The starting design was a 76-residue helical minibinder set against a tetratricopeptide repeat protein from Comamonadaceae. Its second helix supplied most of the interface, with the first helix adding a little at one edge.

Target sequence: MDPRAQKEAQLTEALNAYAEGQFDEAIVKLTPLADAPELPLTLQIKARKFMAFSHCAAGRPRPCRQQFELALEQDPTFQLTEAEKGHPVWGREFINARNAARSKRNTRKTS

Starting design: NKKEEIERLIEILEILIRIIKELLKILMKLEEIVNKKDKDGGSPIVRKIRKIIAKLWVLLDVLQERLEELKEQVEQ

Predicted starting complex, target first:
Amino acid sequence: MDPRAQKEAQLTEALNAYAEGQFDEAIVKLTPLADAPELPLTLQIKARKFMAFSHCAAGRPRPCRQQFELALEQDPTFQLTEAEKGHPVWGREFINARNAARSKRNTRKTS
Amino acid sequence: NKKEEIERLIEILEILIRIIKELLKILMKLEEIVNKKDKDGGSPIVRKIRKIIAKLWVLLDVLQERLEELKEQVEQ
Repeated sequence: MDPRAQKEAQLTEALNAYAEGQFDEAIVKLTPLADAPELPLTLQIKARKFMAFSHCAAGRPRPCRQQFELALEQDPTFQLTEAEKGHPVWGREFINARNAARSKRNTRKTS
Repeated sequence: NKKEEIERLIEILEILIRIIKELLKILMKLEEIVNKKDKDGGSPIVRKIRKIIAKLWVLLDVLQERLEELKEQVEQ
């Protein structure tokens, strides 16, 4: 099995953990995938998105927001779907993260 | 012919995705109502509702990704 296929299988296992409500287990499994060079950027971002989802679902909105901020640093074009934006917790945290990222981008480095 | 089959699959996925989105709206409202009455947040009923919601979010993600892949195939 090639290394990318192994990482993709690990991503599937992490999403299965999320689907079983094992949010902390999902985060543990997702952490090495979010920066894995074997994965394309799209899958790295998916791993980071589900880390945010896991934190928010576990009642930790600040770590949730932090993961969205990291996703936006990794890929400034990152977006939640309209359905995902409708979630009452991580939808709000994504808006907060996007505002923070936009403010950071608009702030030029001052001497 | 193959293009027409892909276009029909796209239509089916769009319908299924719409249904899942509506289920999520209903279940998230139900979870909110039950969680307010349960105060503990750790009751078996609330955890079961949250697990179903989590399953549907993963399913929605998979289906939306598949839909995008099919649309790219048709548009190319």

Binder A54 and V58 sat on a hydrophobic patch around target Y18 and A19, with W57 alongside near target W90. On one side, binder lysines met target E20, and on the other, binder acids met target K46 and K49. All structures and binding outcomes here were predicted by computer, not measured. Each mutant was built on and compared with the baseline, the best design up to that point.

The first mutant combined K51→V and K55→E. Both lysines had formed salt bridges with target E20, and K55 also hydrogen-bonded to the target's A19 backbone. It was a far poorer predicted binder, with no reliable pose. Removing both positive charges and putting an acid beside E20 probably turned attraction into repulsion.

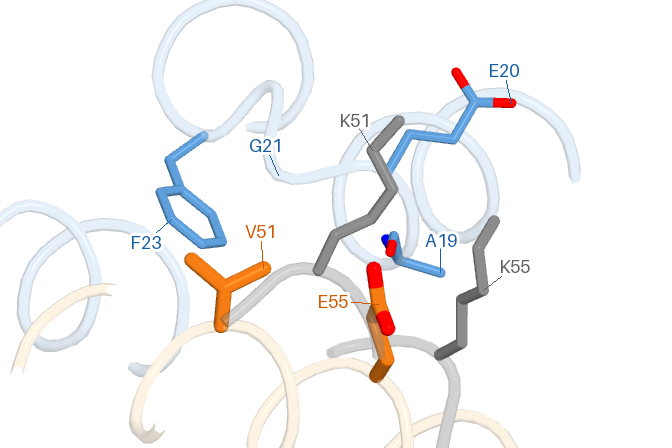
K51→V and K55→E near target A19 and E20, with old side chains gray, new ones orange and target residues blue. Only one of the repeated predictions is pictured each time, with dashes for its possible hydrogen bonds; the text follows the consensus of the predictions, so the two can differ.

Next came K55→V, at the lysine contacting target A19 and E20, and Q64→F, at a glutamine that grazed target T81. The pair made a much poorer predicted binder that the model could not place with confidence. Valine cannot replace lysine's polar bonds, though the phenylalanine may also have hurt.

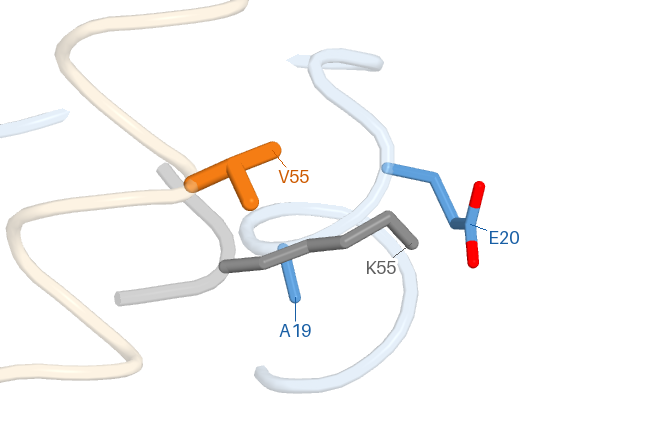
K55→V beside target A19 and E20.

D61→G and E65→M changed the acidic side. D61 had rested against target F50 and paired with K46 and K49, while E65 also paired with K46. This was a far poorer predicted binder, without a settled pose. The target lysines lost their partners, and glycine may have loosened the helix.

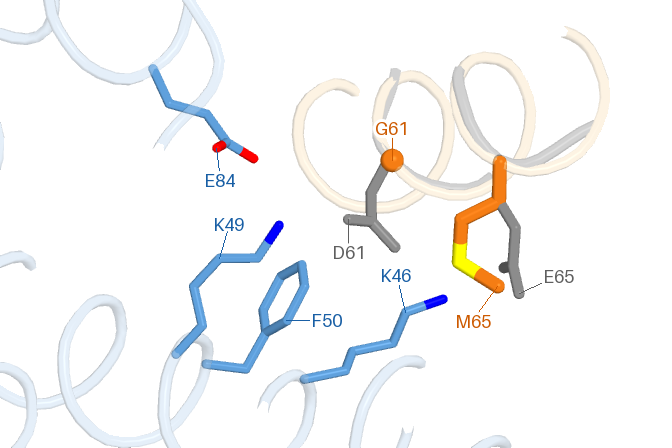
D61→G and E65→M with target K46, K49, F50 and E84.

L60→E replaced a leucine that brushed target A83, while D61→E lengthened the acid facing target K46 and K49. The result was a much poorer predicted binder with no dependable placement. Target E84 already lay close to D61, so an extra acid or a longer one may have increased the repulsion.

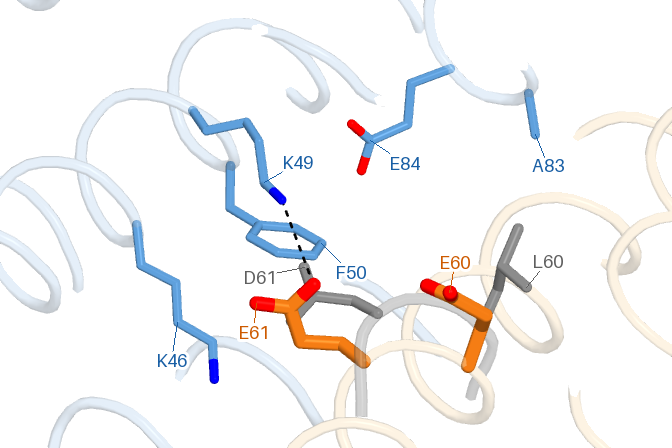
L60→E and D61→E near target K46, K49, A83 and E84.

Another mutant carried A54→W, W57→D and Q64→Y. A54 had nestled against target Y18, A19 and F23, W57 had lain across A83, E84, H87 and W90, and Q64 had skimmed T81. It was a far poorer predicted binder and docked differently. W54 now met target T12, L15, N16 and F50, D57 paired with K46 and K49, and Y64 had no lasting contact. Swapping where the bulk sat probably spoiled the original fit.

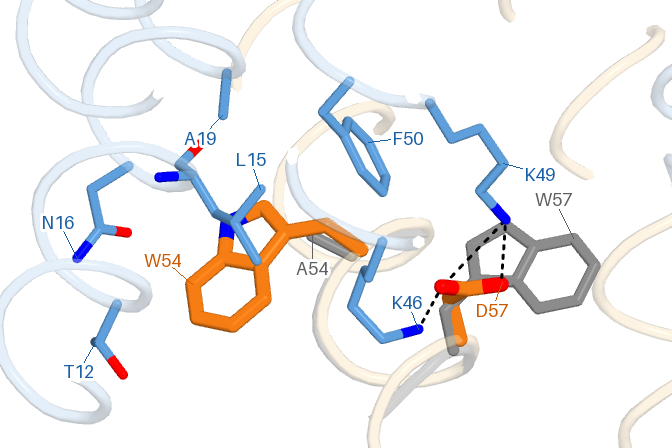
A54→W and W57→D with target L15, N16, K46, K49 and F50.

A54→L enlarged the alanine on the hydrophobic patch, and D61→Q neutralized the partner of target K46 and K49. A much poorer predicted binder resulted, its position uncertain. Crowding, lost salt bridges or both could explain it.

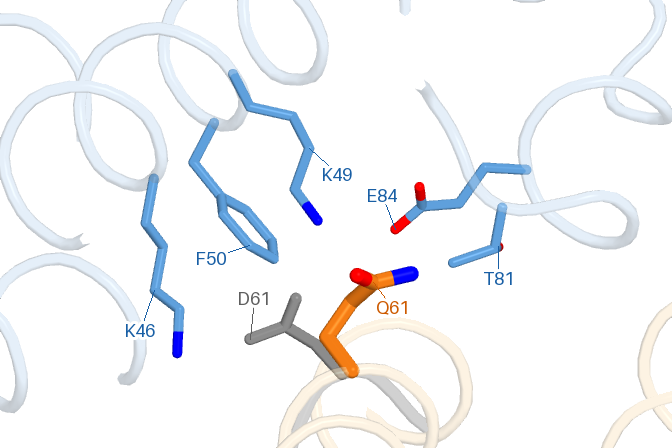
D61→Q near target K46, K49, F50 and E84.

K21→R altered a first-helix lysine lying against target A83, and A54→T put a branched residue at the site facing target Y18, A19 and F23. Modest as these edits looked, they gave a far poorer predicted binder and no trustworthy pose. Position 54 may have had little spare room, although the arginine was not tested separately.

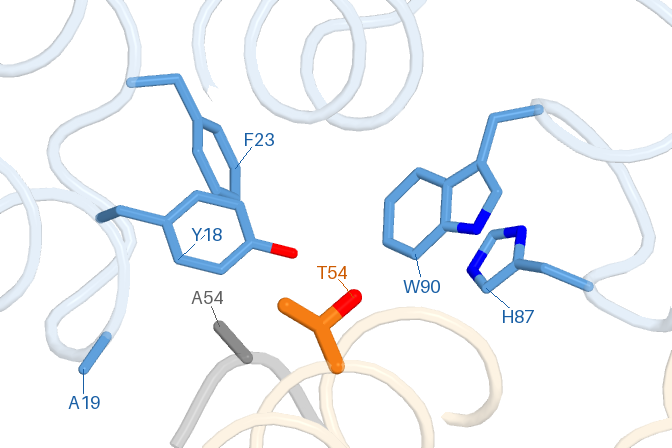
A54→T beside target Y18, A19 and F23.

K55→L and D61→W put hydrophobic residues in place of the charged partners of target E20 and of K46 and K49. This mutant was a much poorer predicted binder and found no clear docking position. Added hydrophobic surface apparently could not make up for the missing salt bridges.

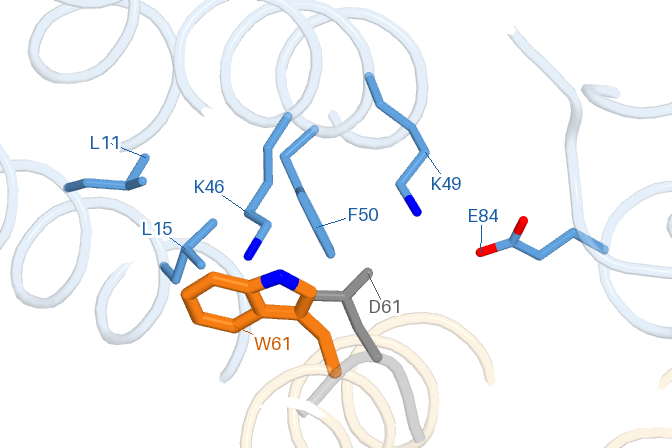
D61→W among target L15, K46, K49 and F50.

A54→P and K55→Y changed neighbors that both touched target A19, with K55 also reaching E20. The mutant was a far poorer predicted binder, lacking a credible pose. Proline tends to disrupt a helix, and tyrosine offered E20 no positive charge.

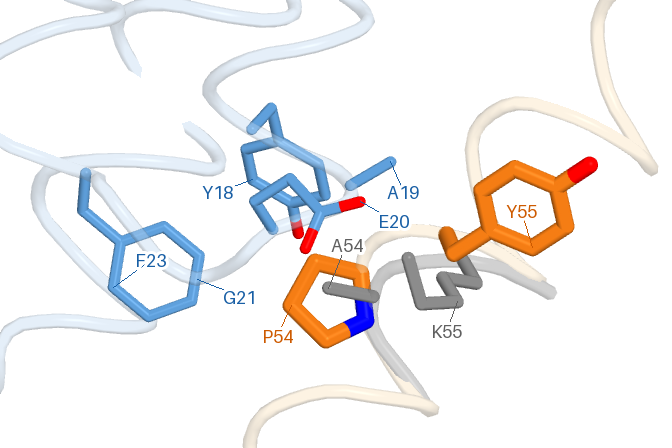
A54→P and K55→Y by target Y18, A19, E20 and F23.

R47→K changed a residue with no steady target contact, while W57→Y shrank the ring lying on target A83, E84, H87 and W90. This was about as good a predicted binder as the baseline, and neither edit was kept. K47 stayed clear of the target. Y57 lost H87 but held the other contacts and hydrogen-bonded to the A83 backbone, suggesting that either aromatic could serve.

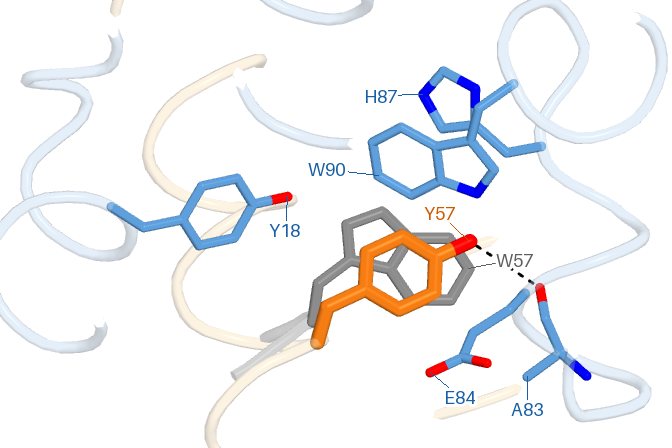
W57→Y with target A83, E84, H87 and W90.

M28→F, Q64→I and E65→I came together. The old residues had, respectively, leaned on target H87, grazed T81 and paired with K46. The combination was a much poorer predicted binder. F28 spread over target G86, H87 and P88, and binder E31 and R50 picked up contacts, but I64 had no steady partner and I65 only brushed K46. Binder K55 also lost its backbone hydrogen bond, W57 its H87 contact and D61 its K49 salt bridge, losses that probably outweighed the gains.

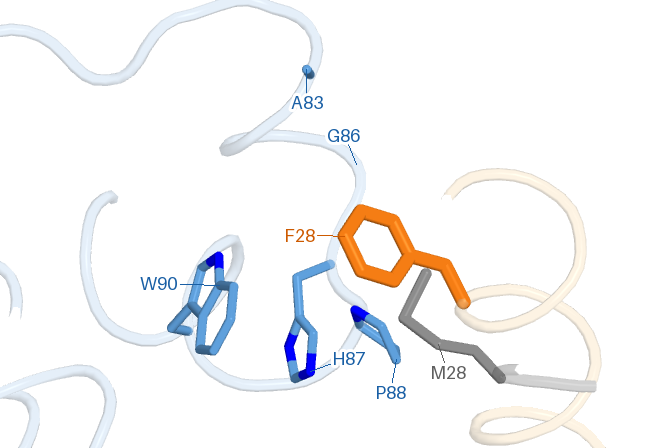
M28→F beside target G86, H87 and P88.

K51→R and K55→W replaced the lysines at target E20, while A54→S added a hydroxyl facing target Y18, A19 and F23. They produced a far poorer predicted binder with an unresolved pose. Arginine kept its charge, so suspicion fell more on the loss of K55 or a polar group in the hydrophobic patch.

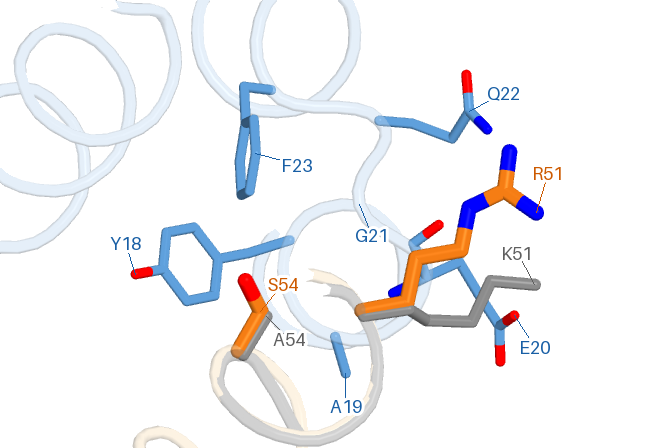
K51→R and A54→S near target Y18, A19, E20 and F23.

M28→I changed the contact with target H87, and V58→D changed the valine resting on target Y18, A19 and F50. This too was a much poorer predicted binder that could not be placed reliably. Burying an acid against hydrophobic residues was the likelier problem.

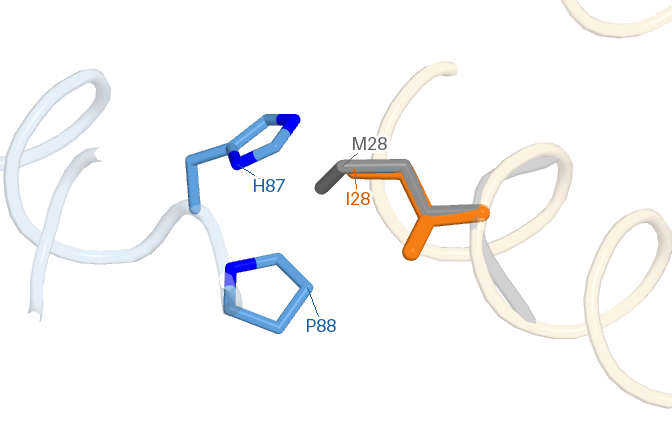
M28→I next to target H87 and P88.

M28→L, G41→R and W57→Y then changed the methionine on target H87, a loop glycine with no steady target contact, and the tryptophan spanning target A83 to W90. The mutant was a better predicted binder and became the baseline, with all three edits carried forward. L28 touched both H87 and P88, Y57 lay on E84, H87 and W90 and hydrogen-bonded to the A83 backbone, and R41 made no lasting contact. Leucine's fit may have helped, since the earlier mutant with Y57 had shown no gain, but no edit was isolated.

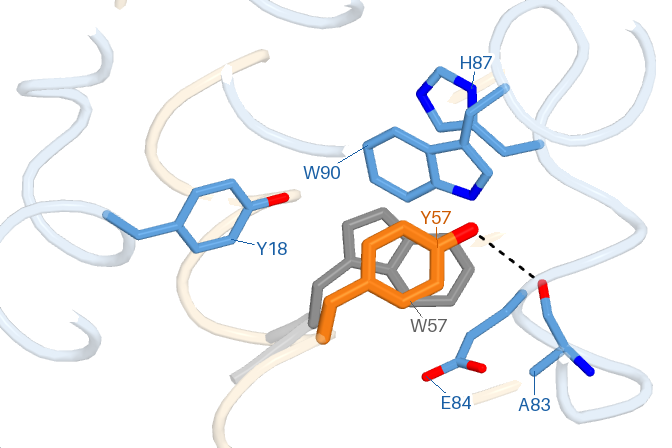
W57→Y against target A83, E84, H87 and W90.

K51→N, A54→V and Y57→L changed a salt-bridge partner of target E20, the alanine on the hydrophobic patch and the ring beside target H87 and W90. Against the new baseline, this was a far poorer predicted binder with no convincing pose. Lost charge, crowding and lost aromatic contact were all plausible causes.

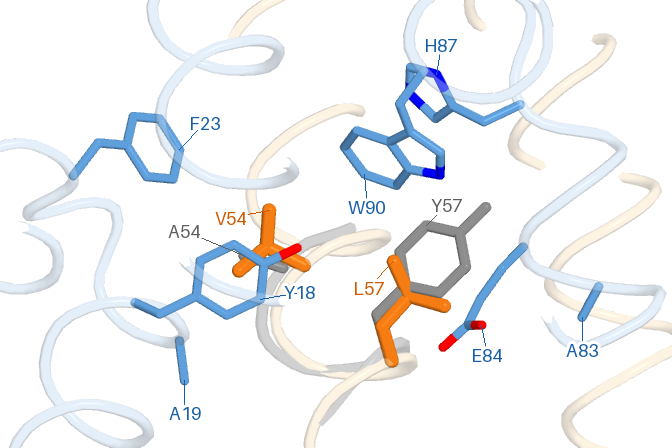
A54→V and Y57→L with target Y18, F23, H87 and W90.

Q64→H replaced the glutamine skimming target T81, and E65→D shortened the acid paired with target K46. Together they made a better predicted binder, which took over as the baseline. H64 settled against T81 and D65 kept the salt bridge. Binder L60 gained packing against target A83 and D61 against K46, while Y57 lost its backbone hydrogen bond and V58 its A19 contact. A snugger fit at this end of the helix may explain the net gain.

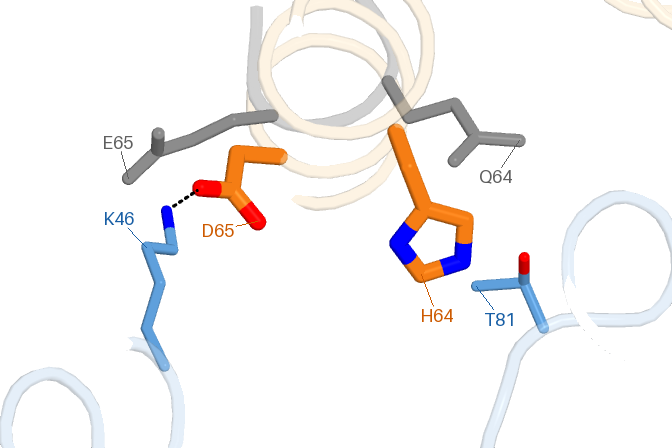
Q64→H and E65→D beside target T81 and K46.

K51→G removed a partner of target E20, while D61→L and D65→L removed the acids facing the target lysines. The outcome was a much poorer predicted binder in a different pose. G51 had no stable contact, L61 met target L11, T12, L15 and K46, and L65 met E8 and L43. The salt bridges had probably helped hold the helix in register.

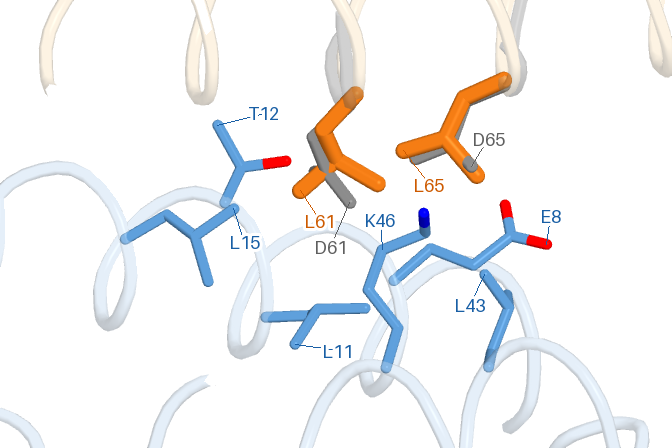
D61→L and D65→L with target E8, L11, L15, L43 and K46.

K55→Y, Y57→R and V58→I changed the lysine at target A19 and E20, the ring on E84, H87 and W90, and the valine on Y18 and F50. This was a far poorer predicted binder, with no well-defined pose. Losing a salt bridge and an aromatic contact together may have been too much, and isoleucine's share was unclear.

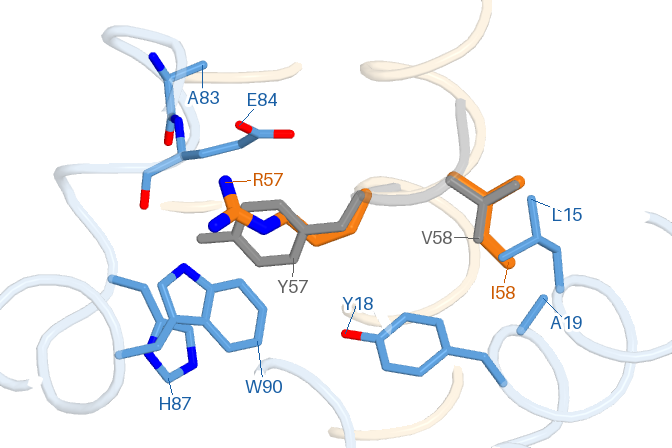
Y57→R and V58→I near target Y18, E84, H87 and W90.

The best design overall carried M28→L, G41→R, W57→Y, Q64→H and E65→D. It was a better predicted binder than the start, with a confidently modelled interface.

Final design: NKKEEIERLIEILEILIRIIKELLKILLKLEEIVNKKDKDRGSPIVRKIRKIIAKLYVLLDVLHDRLEELKEQVEQ

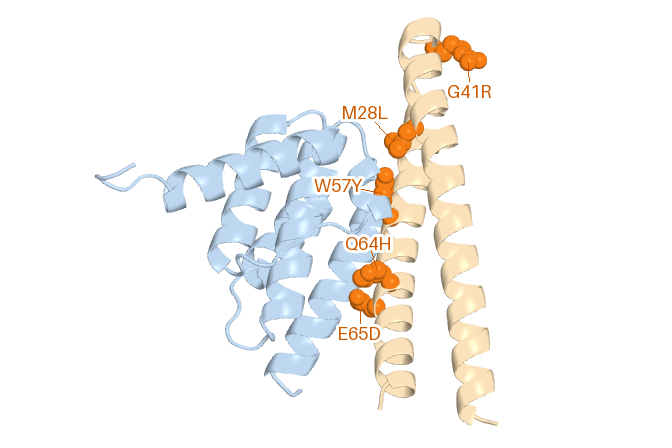
The final complex, with the target pale blue, the binder pale orange and the side chains that differ from the start as orange spheres.

Every mutant had several edits, so the lessons for single positions remained inferences. The predictions favored a compact hydrophobic center: alanine at binder 54 against target Y18, A19 and F23, valine at 58 against Y18 and F50, and tyrosine or tryptophan at 57 beside H87 and W90. Around it they favored matching charges, with lysines at binder 51 and 55 for target E20, aspartate at 61 for K46 and K49, and an acid at 65 for K46. The gains came with edits toward the edges, including leucine at binder 28 on target H87 and P88 and histidine at 64 on T81. The predictions argued against anything larger than alanine at 54, acids at 57, 58 or 60, and trading the salt bridges for hydrophobic side chains. Every mutant that changed A54, K55 or D61 was a far poorer predicted binder.